Q: What is the target?

A: It is the cellobiose-specific IIB component of a sugar phosphotransferase system from Bacillota. The binder is a nanobody.

Q: The target sequence is: MKKIVLICVAGMSTSLLVSHMRDAAKADNYECEINAYPIANAPNVIPEADIVLLGPQVKYMANKLKTEYPEKLIEAIDMRVYGMIDGKGALAQARRVMGE

The starting nanobody is: EVQLVESGGGLVQAGDSLRLSCTASGRILSILHSAWFRQAPGKEREFVSVILWENGSTDYADSVRGRFSISADSAKNTVYLQMNSLKPEDTAVYYCAVLAGVRLPGSPDDIPDRHWGQGTQVTVSS

In silico complex, binder last:
Amino acid sequence: MKKIVLICVAGMSTSLLVSHMRDAAKADNYECEINAYPIANAPNVIPEADIVLLGPQVKYMANKLKTEYPEKLIEAIDMRVYGMIDGKGALAQARRVMGE
Amino acid sequence: EVQLVESGGGLVQAGDSLRLSCTASGRILSILHSAWFRQAPGKEREFVSVILWENGSTDYADSVRGRFSISADSAKNTVYLQMNSLKPEDTAVYYCAVLAGVRLPGSPDDIPDRHWGQGTQVTVSS
């Protein structure tokens, strides 16, 4: 079971994106956990993640986080995907980066 | 419930500029994100540009990066696409897309959804 972690600012856009990603996973019979957390939670949640997706508001932390967790998959969410709340696209991005 | 009015399309020569506008009206609580897409004859609708209204962050398709610029005016509920150095390959119907919250009468939930305009034709001749 894959653990997909989003590090994002809490809000309506993030909540809706996670909900749409879960819907896409269910539609594809893809078993995974998808949860979003603020940047303050990064030390607690990144170690257990199979992939970390960064929201646009925390994208500026990408290089720092990749340095702190060099063996973790850490990617910024495509802005077109986030902007349209494309849950299927966000899930596809995560799976593609994981090599699936 | 949300109505999007696009304007600014037309027929121009290669190298010209155009500015598209998209104004959202109706029962809008807030606009979260706006985007432009385009569809050339016989092709799939493709992403052009996006703006996140909360912080002004923008992104562009590689084919338009450096030539097109997206902006928003929150006071007017309007998103713009400034298109410079137009090429024949930019010929398409351009669609505005908006993620906006609306308030439904008697509903406790305000669920944001995607809304699309009817499109405006941009034709660039060589």

Where is the site?

A: It spans the target's helical residues M12, S13, L16, M79, R80 and Y82 to M84, plus loop residues P56, Q57 and I85. Numbering is sequential along each chain, without an antibody scheme. All structures and binding changes here are computed, and none is confirmed by measurement. Each trial is compared with the best design so far, called the reference.

Q: What does the nanobody mutation pair N55D+I111V do?

A: N55 in CDR2 grazes target Q57, and I111 in CDR3 has no steady contact. Predicted binding is essentially unchanged, as are those contacts, so the start remains the reference.

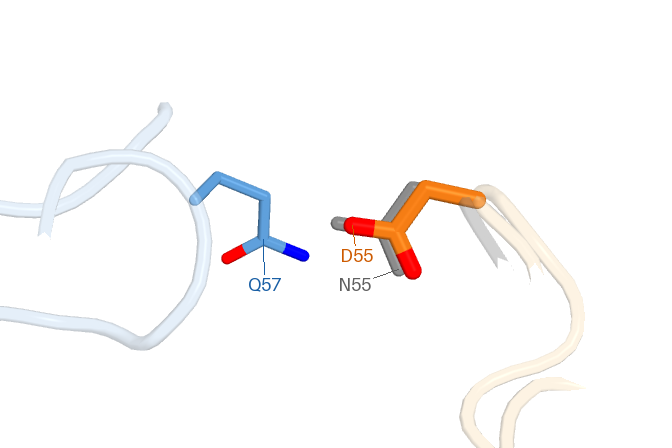
N55D near target Q57, with the old side chain gray, the new one orange and target residues blue. Each close-up shows one of several predicted models, with close polar atoms joined by dashes; the discussion ignores those that don't recur across predictions.

Q: And D110N+R114Q, in CDR3?

A: D110 brushes target M12, while R114 lies against target M84 and hydrogen-bonds to its backbone. The modelled interaction gets much weaker, with no reliable pose. Glutamine may cover M84 poorly, but either mutation could be responsible.

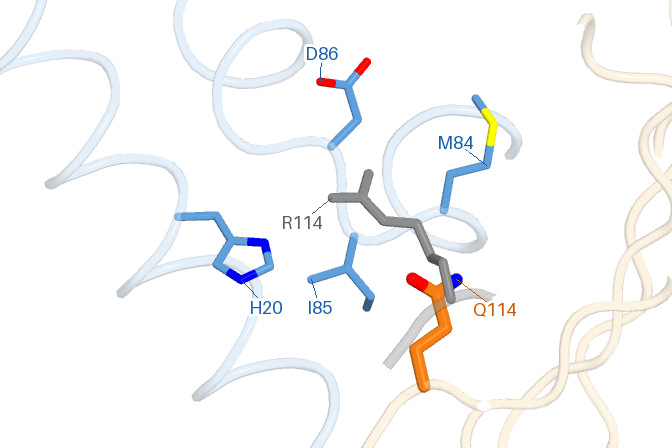
R114Q with target H20, M84, I85 and D86.

Q: What about G101L?

A: This CDR3 glycine makes no lasting contact. Leucine is predicted to impair binding, and the pose becomes uncertain. The loop may need glycine's flexibility or small size.

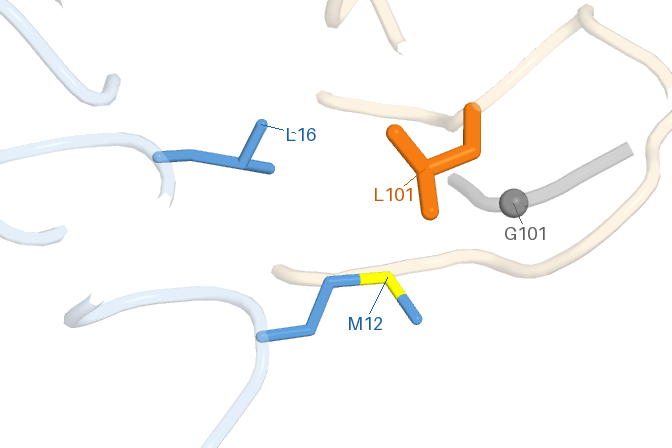
G101L beside target M12 and L16.

Q: What does N55D do alone?

A: N55 only skims target Q57. Modelled binding stays about level, so the mutation is not kept. D55 does rest against Q57 and hydrogen-bond to it, but a new contact need not bring a net gain.

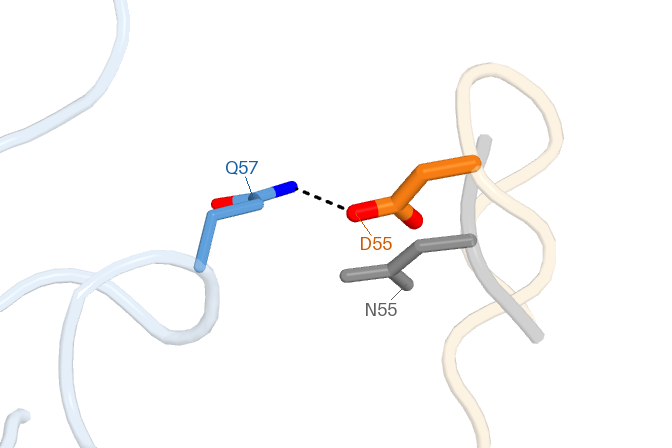
N55D beside target Q57.

Q: How does L32I+A35S+R114G fare?

A: In CDR1, L32 lightly touches target M12 and S13, and A35 grazes target M84, which R114 holds. The trio is predicted to impair binding severely, leaving no dependable pose. Glycine removes the side chain covering M84, a plausible cause that this trial does not isolate.

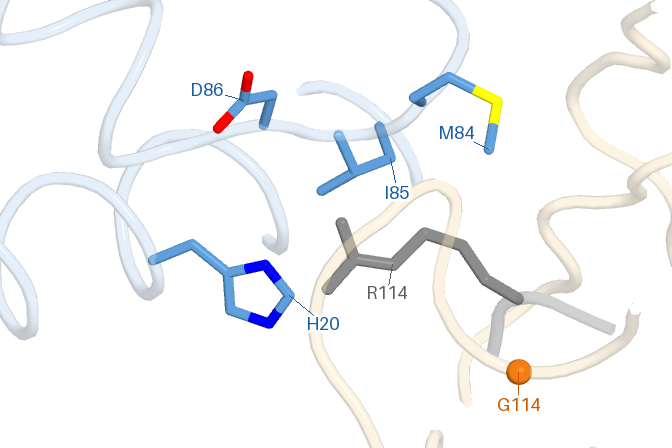
R114G overlaid on the reference pose, with target H20, M84, I85 and D86.

Q: And S57L+R114L?

A: S57 in CDR2 sits against target M79, and R114 has its packing and backbone bond at target M84. The modelled interaction gets much stronger, making this the reference. L57 lies on target P56 and Q57, while L114 keeps the M84 packing without the hydrogen bond. That bond is evidently dispensable here. Added nonpolar contact probably helps, though the leucines' shares cannot be separated.

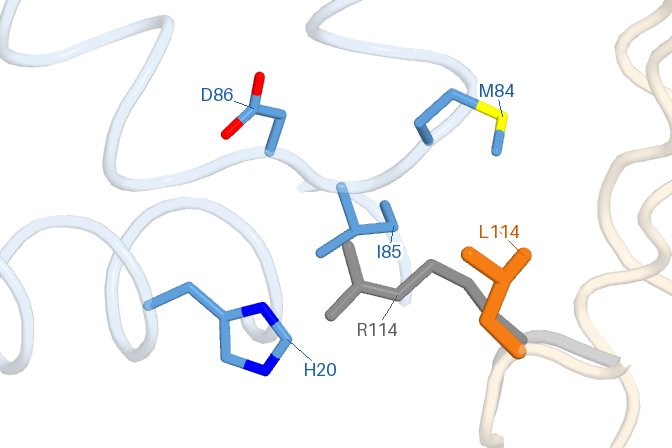
R114L with target H20, M84, I85 and D86.

Q: What does G101L do in this background?

A: G101 still has no steady partner. The modelled interaction gets weaker, although L101 now reaches target M12. A cost to the loop's shape may outweigh that contact, and glycine stays.

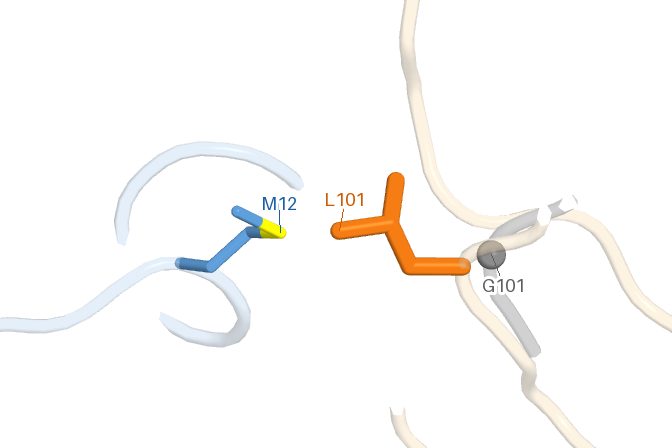
G101L beside target M12.

Q: What happens with E54D+I111A+L114W?

A: E54 in CDR2 now just brushes target S13, I111 brushes target L16, and L114 rests on target M84. The combination is predicted to improve binding and becomes the reference. W114 packs against M84 and restores the backbone hydrogen bond, D54 grazes target Q57, and A111 has no steady contact.

Nearby, the nanobody's A35 gains packing on M84 as its W116 loses it, V50 shifts from target M79 to G83, and D59 bonds to the backbone of target R80. Tryptophan's broad ring and NH donor plausibly suit M84, but the gain belongs to the three mutations together.

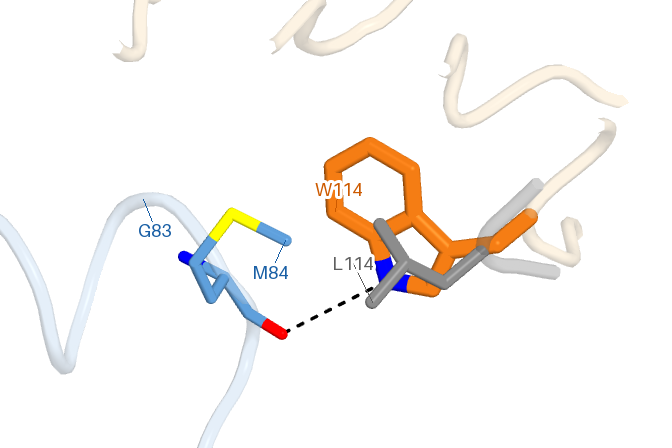
L114W with target G83 and M84.

Q: And N55D on this reference?

A: N55 again makes only glancing contact with target Q57. Here the modelled interaction gets stronger, and D55 is carried forward. Its carboxylate can accept a hydrogen bond from the Q57 amide, and it packs there too. These contacts also formed earlier without a gain, so the benefit seems to depend on the surrounding mutations.

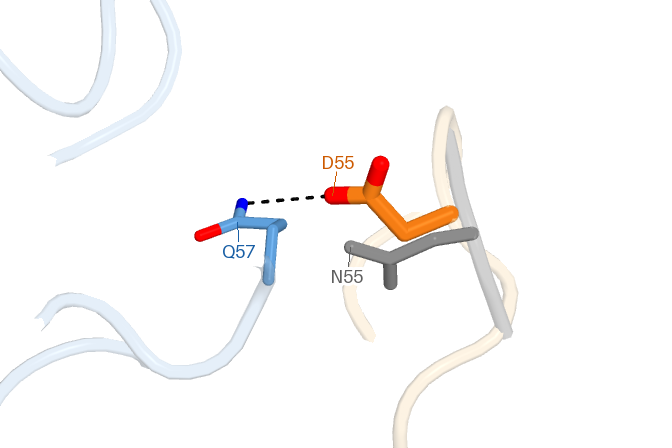
N55D with target Q57.

Q: What about L32N+L57W+D59M?

A: L32 now leans on target M12, and L57 on target P56 and Q57. D59, in CDR2, contacts target M79 and the R80 backbone. Predicted binding is greatly impaired, and no trustworthy pose emerges. Asparagine may suit M12 poorly, or tryptophan may crowd P56; neither is tested alone.

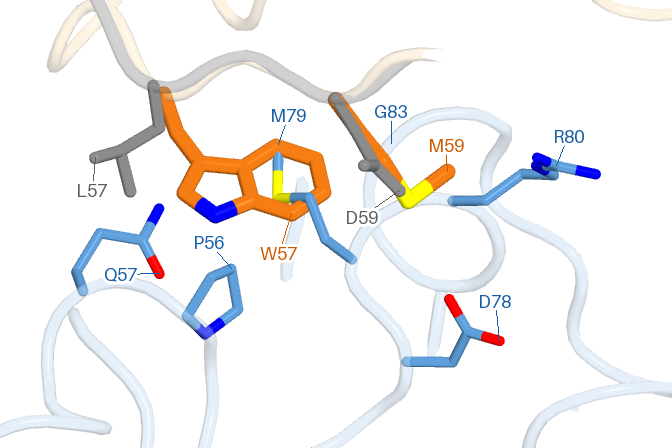
L57W+D59M overlaid on the reference pose, with target P56, Q57, D78, M79, R80 and G83.

Q: And D109S?

A: D109 in CDR3 has no regular contact with the target. The prediction hardly moves, and the reference stays. Serine makes no steady contact either, suggesting this charge matters little.

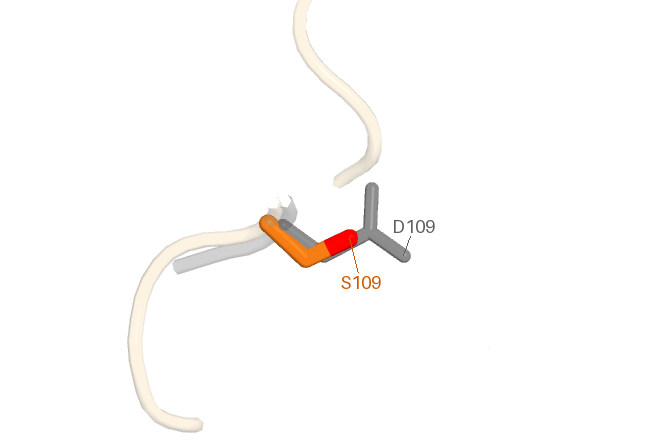
D109S, with no target residue close enough to draw.

Q: How does H33W+D55Q+L57E turn out?

A: H33 in CDR1 hydrogen-bonds to target S13 and the G83 backbone, and nestles against target Y82, G83 and I85. D55 bonds to target Q57, and L57 covers target P56 and Q57. The modelled interaction gets far weaker, without a credible pose. Tryptophan may not fit histidine's niche, and glutamate puts charge beside a nonpolar proline, but the causes remain entangled.

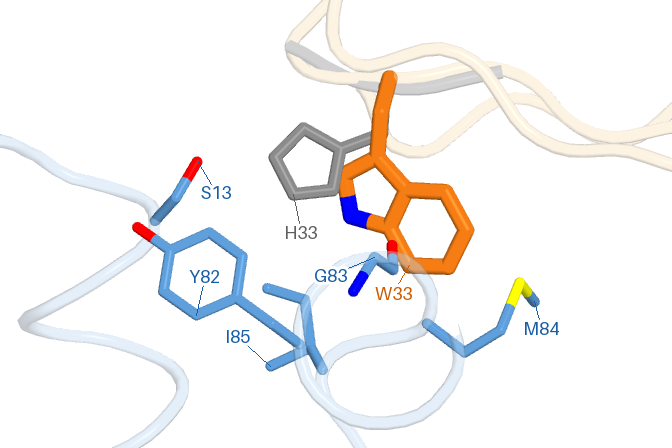
H33W overlaid on the reference pose, with target S13, Y82, G83, M84 and I85.

Q: What does D59G do?

A: D59 touches target M79 and bonds to the backbone of target R80. Predicted binding is about the same, so aspartate stays. Glycine loses the bond and scarcely reaches M79, suggesting those contacts contribute little overall.

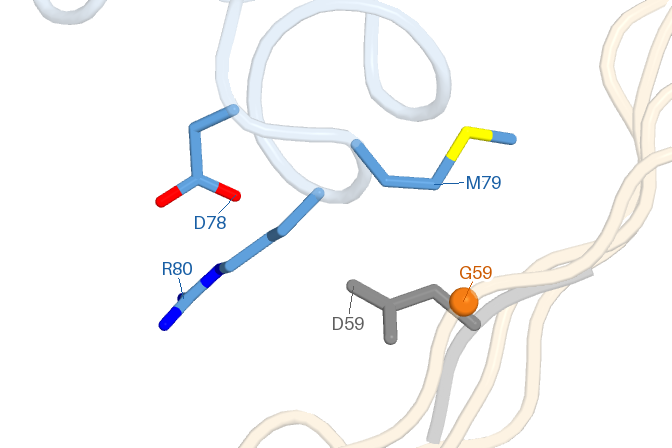
D59G with target D78, M79 and R80.

Q: And L57Y?

A: L57 lies across target P56 and Q57. Tyrosine is predicted to impair binding sharply, and the pose is no longer reliable. Its rigid ring is probably too bulky, which would also fit the trial containing L57W.

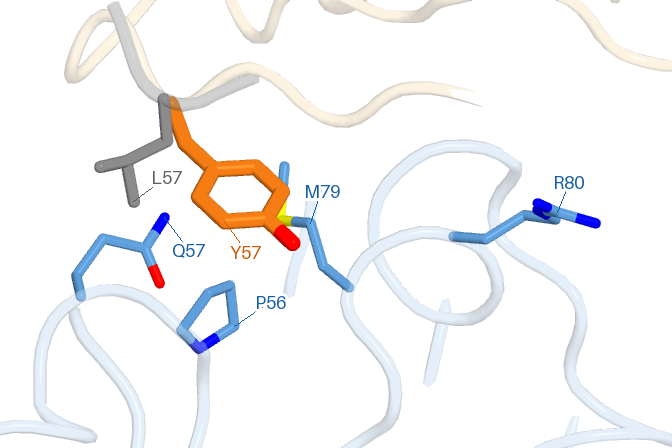
L57Y overlaid on the reference pose, with target P56, Q57, M79 and R80.

Q: What about T58S?

A: T58 in CDR2 grazes target M79. The modelled interaction holds steady, and the reference is unchanged. Serine grazes M79 too, so threonine's methyl group seems unimportant.

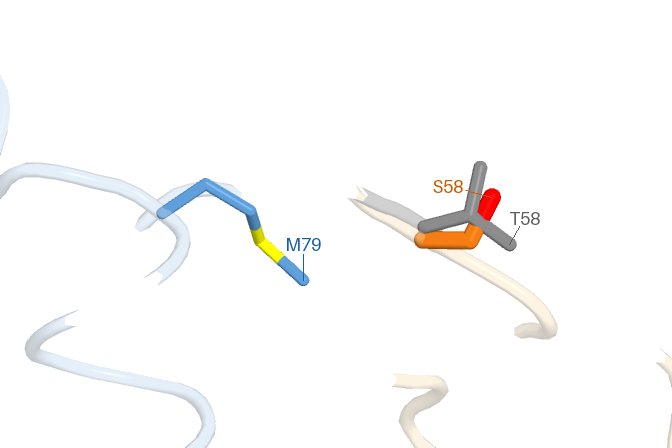
T58S beside target M79.

Q: And D59N+L99W+A111V?

A: D59 contacts target M79 and R80, L99 in CDR3 rests on target I85, and A111 skims target L16. The set is predicted to impair binding heavily, with no convincing pose. Since position 59 tolerates glycine and 111 earlier tolerated valine, crowding by W99 is the likeliest explanation, though unproven.

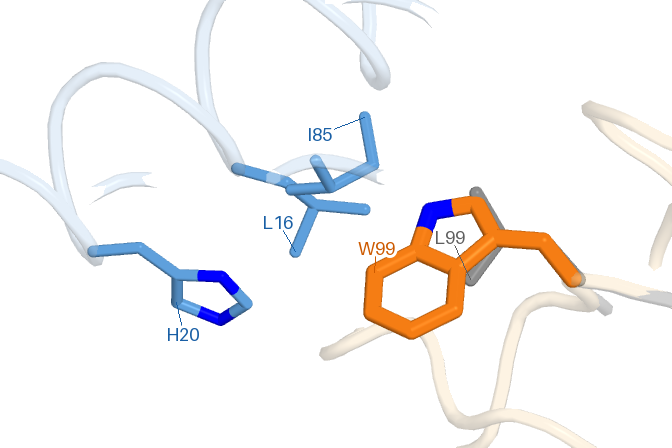
L99W overlaid on the reference pose, with target L16, H20 and I85.

Q: Which design is best overall?

A: The one carrying E54D+N55D+S57L+I111A+R114W, which has a confidently modelled interface and is predicted to bind far better than the start.

Its sequence is: EVQLVESGGGLVQAGDSLRLSCTASGRILSILHSAWFRQAPGKEREFVSVILWDDGLTDYADSVRGRFSISADSAKNTVYLQMNSLKPEDTAVYYCAVLAGVRLPGSPDDAPDWHWGQGTQVTVSS

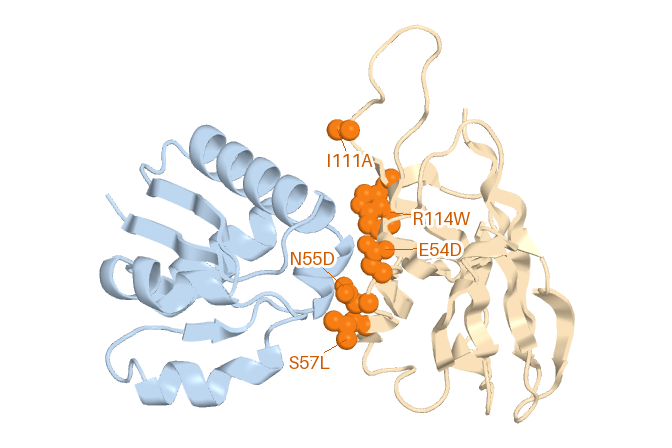
The final complex, with the target pale blue, the nanobody pale orange and side chains that differ from the start as orange spheres.

Q: What does this target want from a binder?

A: The predictions favor nonpolar cover for target M84, supplied by the nanobody's W114, A35 and F37. Beside target P56 and Q57 they favor leucine at 57 and, in the later background, a hydrogen-bonding aspartate at 55. The best design also keeps H33 bonded to target S13 and G83, with nonpolar side chains around it: L32 and P112 on target M12, L52 on target M79 and Y82, and L99 on target I85. Nanobody positions 58, 59 and 109 tolerate the smaller residues tried.

The predictions argue against tyrosine at 57 and leucine in place of G101. Less certainly, because they appear only in combinations, they disfavor glutamine or glycine at 114, glutamate at 57, and tryptophan at 33, 57 or 99.